Side-chain replacements in a minibinder against Rickettsia bellii A1I_04385

The target is UPF0235 protein A1I_04385 from Rickettsia bellii.

Target sequence: MKFFVYNPLLKTASLNIKVKAAAKSNDIKEFIIINDVLHLKLSIKAHAQQGKANEEIINFLAKEWQLLRSNLEITKGHTNSLKTILIKNIDEEYLNLILKPYIK

Starting binder: MSEEKFRILSKQNPDVAFGFFKRLKKISGKKASDEELEEEFVELFRAYLRTNGVPDSAITDDDLRELYQYLKRRYG

Predicted complex (target, then binder):
Amino acid sequence: MKFFVYNPLLKTASLNIKVKAAAKSNDIKEFIIINDVLHLKLSIKAHAQQGKANEEIINFLAKEWQLLRSNLEITKGHTNSLKTILIKNIDEEYLNLILKPYIK
Amino acid sequence: MSEEKFRILSKQNPDVAFGFFKRLKKISGKKASDEELEEEFVELFRAYLRTNGVPDSAITDDDLRELYQYLKRRYG
Repeated sequence: MKFFVYNPLLKTASLNIKVKAAAKSNDIKEFIIINDVLHLKLSIKAHAQQGKANEEIINFLAKEWQLLRSNLEITKGHTNSLKTILIKNIDEEYLNLILKPYIK
Repeated sequence: MSEEKFRILSKQNPDVAFGFFKRLKKISGKKASDEELEEEFVELFRAYLRTNGVPDSAITDDDLRELYQYLKRRYG
């Protein structure tokens, strides 16, 4: 079971997340299994008003993972707590290192 | 590591090196030795540099160790 799907030719990764909006703090939790797919749990302070939560997710992950915001895109689940993030221009080893602490 | 390389690493992304230092201290610092933290820092920053298109030949692992030691002296 994979934590993300990596395309080595394009140097992109697809990462599934589950978002709790209107939380007390922005936090990255652990990976959980939903419908046999691993999702990284996030809590985000922004309310579930669309654009706002999605923008805050991108800003938060970019800062936390030292990535350019322009290299992060929500590709699925724009209005759903279950979302897919596309990460562009990413080294697989780097992504493995930054996600490792979330694996319980 | 030359002063120019050090300045470029710390100034092009002024919070990146400090951010990695803080992250490692937060996540691993209570359980890891200083030598382990240094090597984790080198590994993480090397992978970061590769993601940003910096070839391994441009910045040596010893350059990254010197950067870690600088951050440790200043913030450790």

All structures and outcomes here are computed rather than measured, so real binding may differ.

1. Introduce F20W and T51K into the starting binder, our first reference, and you get a large decline in predicted binding. In the reference, Phe20 on helix 2 rests against target Gln66 and Tyr94, while Thr51 on helix 3 touches target Ile90 and hydrogen-bonds to the backbone of Asp91. The new design has no reliable placement on the target. Crowding or a lost hydrogen bond could be responsible, but the replacements cannot be judged separately, and both are dropped.

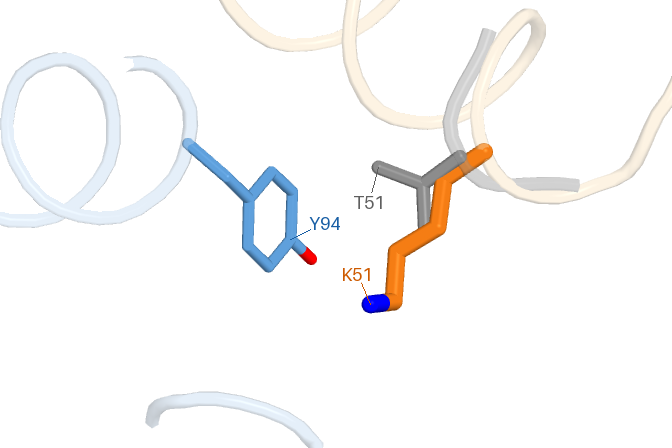
T51K and target Tyr94, with the old binder overlaid on the new pose, the old side chain gray, the new one orange and the target residue blue. Dashes in these pictures mark polar contacts in a single prediction; a bond that most other predictions lack is treated as absent in the text.

2. With A47S and T51R, affinity will probably decrease sharply. Binder Ala47 on helix 3 normally sits against target Tyr94, and again no trustworthy complex emerges. Serine may suit that aromatic neighbor poorly, or position 51 may reject long, positive side chains, a feature shared with the previous design. The reference stays.

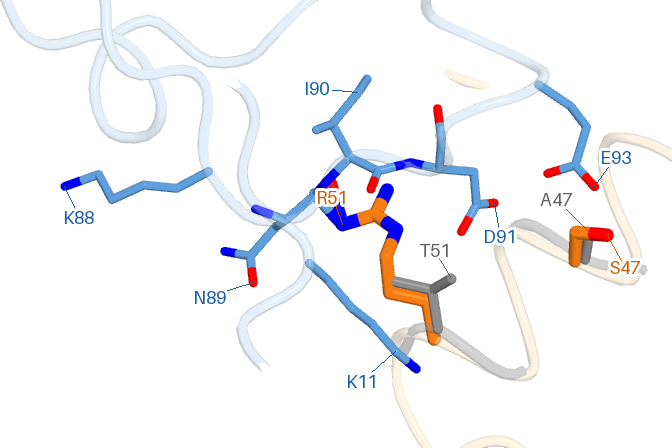
T51R and A47S with target Lys11, Lys88, Asn89, Ile90, Asp91 and Glu93, the old binder overlaid on the new pose.

3. For the V42I and Y48R design, the predicted verdict is a severely impaired binder. On helix 3, Val42 has no stable target contact, whereas Tyr48 lies against target Gln66 and Tyr94. Trading that ring for a flexible, charged side chain is the likelier problem, although the new pose is too uncertain to interpret. Neither replacement is kept.

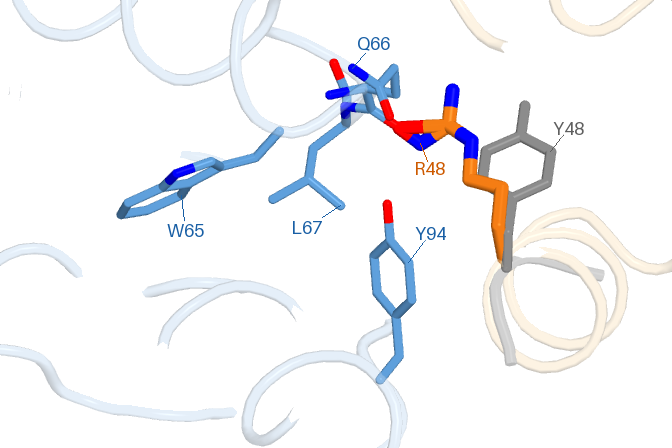
Y48R with target Trp65, Gln66, Leu67 and Tyr94.

4. Introduce K26R and S28Y and you get an improvement in modelled binding. Neither helix 2 position had a lasting contact before. Now Arg26 forms a salt bridge with target Glu64, plausibly helped by arginine's reach, and Tyr28 grazes target Pro101. Binder Glu40 also pairs with target Lys100, while binder Thr51 trades its contact with target Ile90 for a hydrogen bond from its own backbone to Asp91. Either replacement could account for the gain, and both enter the reference.

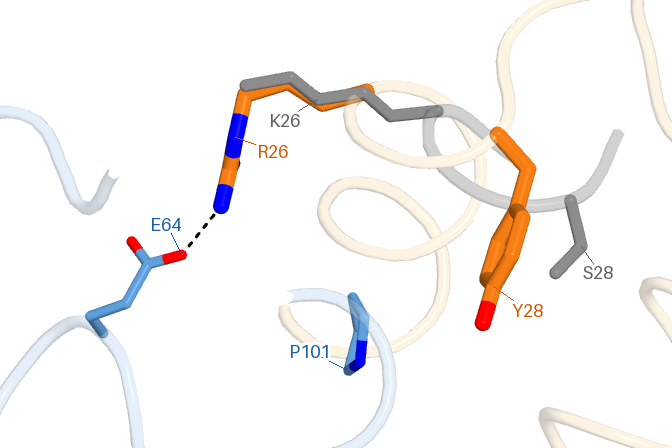
K26R and S28Y with target Glu64 and Pro101.

5. With E38R and E43R on helix 3, affinity is expected to stay put. Position 38 makes no steady contact either way. Binder Glu43 leans on target Leu97, whereas Arg43 loses that contact and approaches the similarly charged target Lys100. Other shifts, including a new salt bridge from binder Arg50 to target Asp91, may compensate. The reference is unchanged.

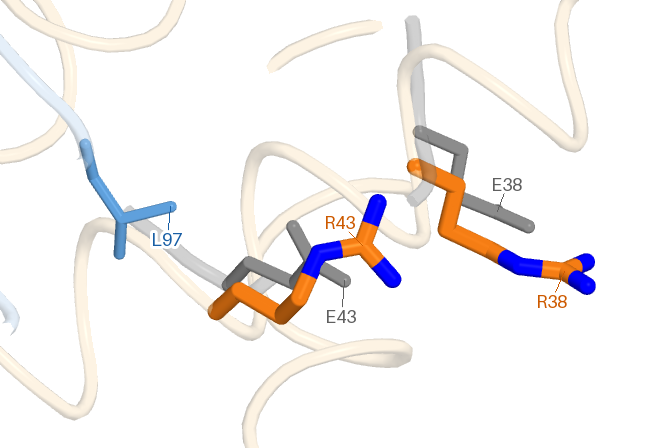
E43R and E38R with target Leu97.

6. For V16S and R50N, the computed verdict is an equivalent binder. Ser16 on helix 2 touches target Gln66, as valine did. On helix 3, Arg50's salt bridge to target Glu93 gives way to a faint contact between Asn50 and target Asp91. New packing between binder Leu44 and target Leu97 may offset the loss. Neither replacement carries forward.

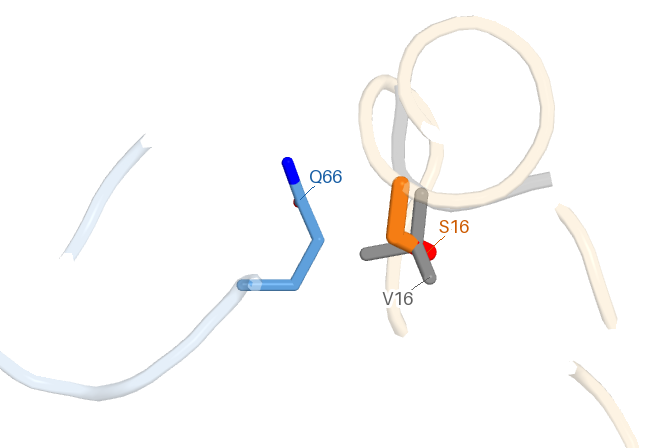
V16S with target Gln66.

7. Introduce V16A alone and you get a slight improvement in predicted binding. Valine packed against target Gln66, and the smaller alanine only brushes it, so the contacts do not explain the gain. Ala16 joins the reference.

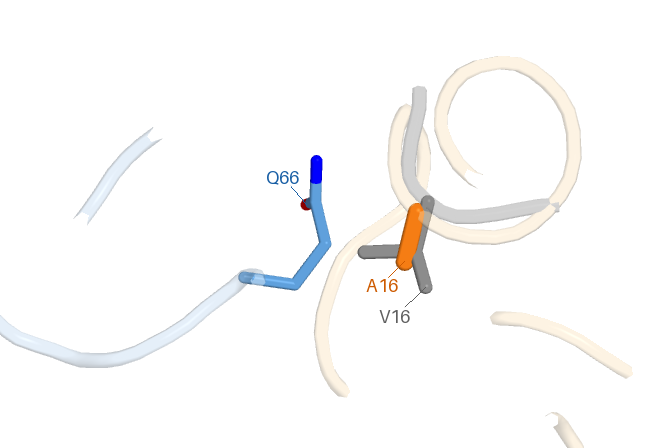
V16A with target Gln66.

8. In the event of R26K and Y48K, affinity will probably fall steeply. The binder gives up the arginine that paired with target Glu64 and the ring that lay against target Gln66 and Tyr94, and no dependable pose remains. As in design 3, a positive charge replaces Tyr48, but the accompanying replacement prevents assigning blame. Both are discarded.

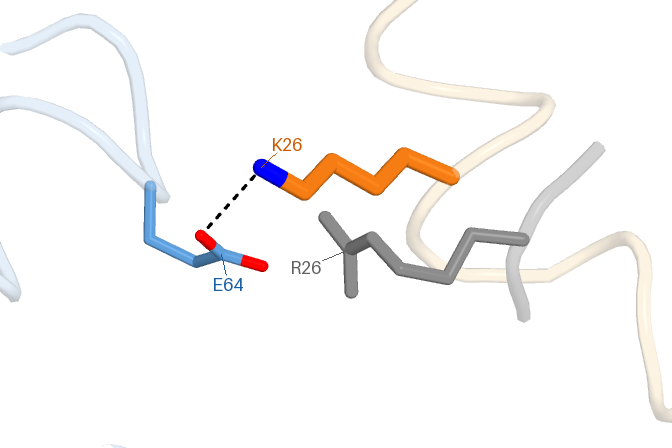
R26K with target Glu64.

9. For F20L and N52M, the predicted verdict is a greatly improved binder. Leu20 keeps phenylalanine's contacts with target Gln66 and Tyr94, while position 52 on helix 3 has no stable partner before or after. Binder Arg23 and Ala47 gain packing against target Ile98 and Glu93 respectively, and binder Tyr48 loses target Gln66. The smaller leucine may let the helices settle better, though Met52 could contribute indirectly. This becomes the reference.

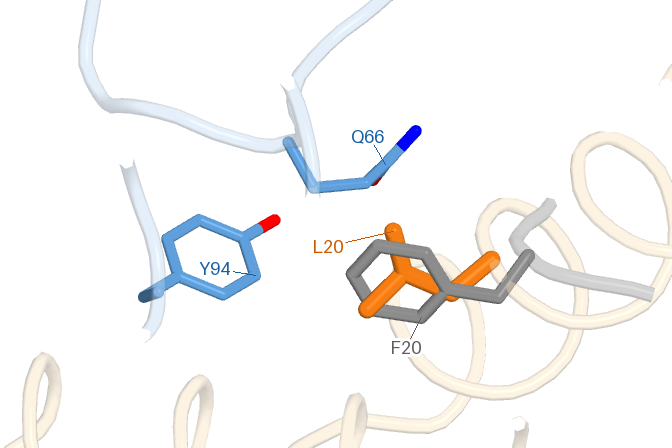
F20L with target Gln66 and Tyr94.

10. Introduce R50N alone and you get a large decline in modelled binding. In this reference, Arg50 forms salt bridges with target Asp91 and Glu93, which a short, neutral asparagine cannot do, and the binder is no longer placed reliably. Yet design 6 tolerated the same replacement alongside V16S. Arg50 bridged only to Glu93 in that earlier reference, so the interface may since have come to depend on it more. Arg50 stays.

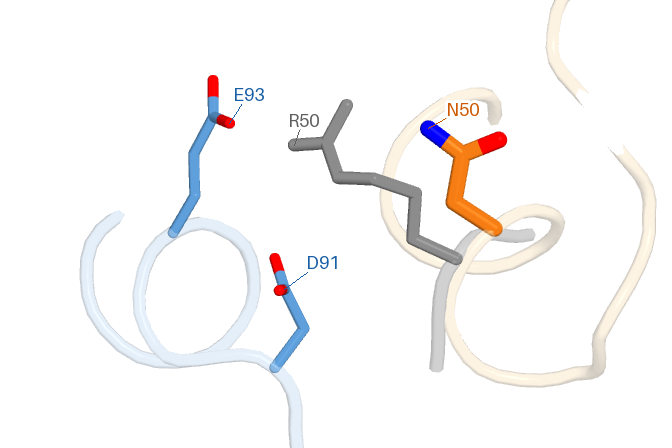
R50N with target Asp91 and Glu93.

11. With L20T, R23Y and I27W on helix 2, affinity is expected to decrease slightly. Thr20 exchanges packing for a hydrogen bond to target Gln66. Tyr23 preserves arginine's contacts with target Ile98 and Tyr102 but loses the salt bridge to Glu64. Trp27 keeps isoleucine's contact with target Pro101 and adds Tyr102, while binder Glu40 loses its bridge to target Lys100. The gains may not quite cover the losses, and the reference holds.

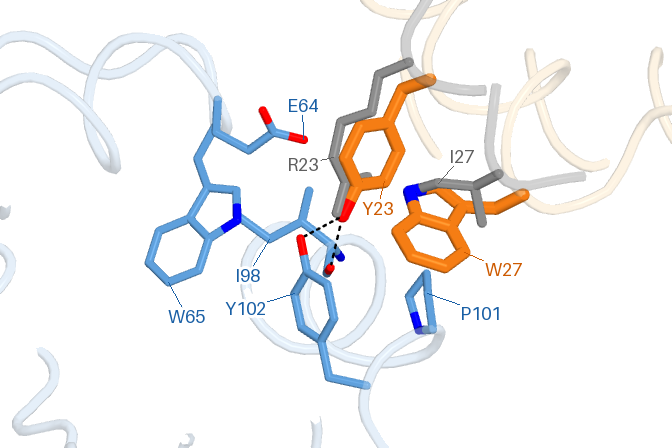
R23Y and I27W with target Glu64, Trp65, Ile98, Pro101 and Tyr102.

12. For L9I, S10N and Y28E, the computed verdict is an improved binder. Positions 9 and 10 on helix 1 have no persistent target contact in either design. Tyr28 rested on target Pro101, whereas Glu28 only skims it and Lys100, whose positive charge may suit glutamate. Nearby, binder Leu20 moves from target Gln66 to Trp65, binder Arg23 leaves target Ile98 to hydrogen-bond with the Glu64 backbone, and binder Leu24 takes up packing on Ile98. This rearrangement may explain the gain, though no single replacement can be credited. All three enter the reference.

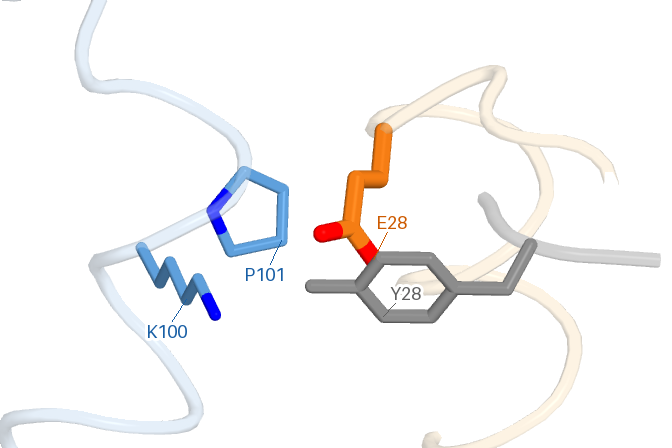
Y28E with target Lys100 and Pro101, the old binder overlaid on the new pose.

13. Introduce E43R alone and you get no real shift in predicted binding. Binder Glu43 sits close to the like charge of target Glu93. Arg43 turns that into a salt bridge while still touching target Leu97. It looks helpful, but surface salt bridges often gain little over contact with water, which may apply here. The reference keeps Glu43.

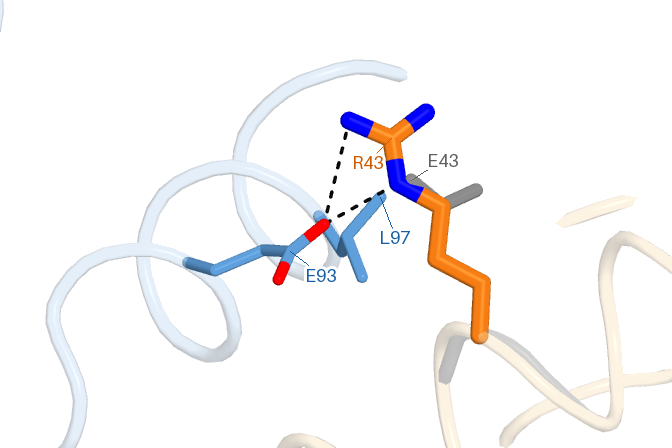
E43R with target Glu93 and Leu97.

14. With L20M, Y48K and T51M, affinity will probably decrease. Met20 extends leucine's contact with target Trp65 to Gln66 and Tyr94. Lys48 still touches target Tyr94 and now hydrogen-bonds to Gln66, so lysine here can be compatible with a defined pose. Met51 packs against target Ile90, Asp91 and Tyr94 and bonds through its backbone to Asn89, but lacks threonine's hydrogen bond to the Asp91 backbone. Binder Glu43 and Ala47 also lose packing. Flexible side chains may be poor substitutes for a ring and a compact hydroxyl-bearing residue, and the design is set aside.

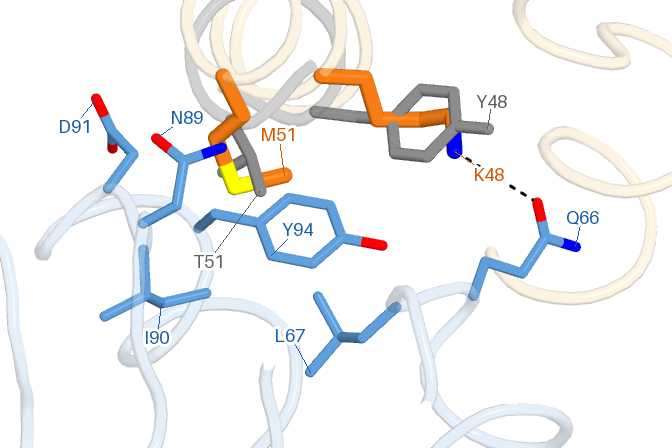
T51M and Y48K with target Gln66, Leu67, Asn89, Ile90, Asp91 and Tyr94.

The best overall is design 12, which is predicted to bind far better than the start and has a confidently modelled interface. It carries L9I, S10N, V16A, F20L, K26R, S28E and N52M.

Final binder: MSEEKFRIINKQNPDAAFGLFKRLKRIEGKKASDEELEEEFVELFRAYLRTMGVPDSAITDDDLRELYQYLKRRYG

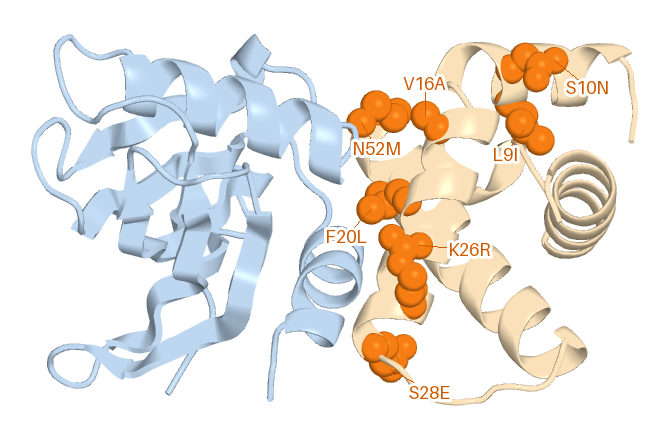
The final complex, with the target pale blue, the binder pale orange and side chains that differ from the start as orange spheres.

The predictions favor nonpolar packing from two binder helices, flanked by arginines facing acidic target residues. On helix 2, that means a small Ala16 against target Gln66, aliphatic Leu20 against target Trp65, Leu24 and Ile27 over the target's Ile98, Pro101 and Tyr102 patch, and Arg23 paired with target Glu64. On helix 3, Leu44, small Ala47 and aromatic Tyr48 gather around target Tyr94, while Arg50 meets the charge of target Asp91 and Thr51 bonds to its backbone. Binder position 43 accepts either charge.

The predictions argue against removing Arg50 from the refined interface. They also disfavor every design with a long, flexible side chain at binder position 48 or 51, although those replacements always came with others. Extra contacts alone are a poor guide to predicted affinity, and a replacement tolerated in one background needs checking again in the next.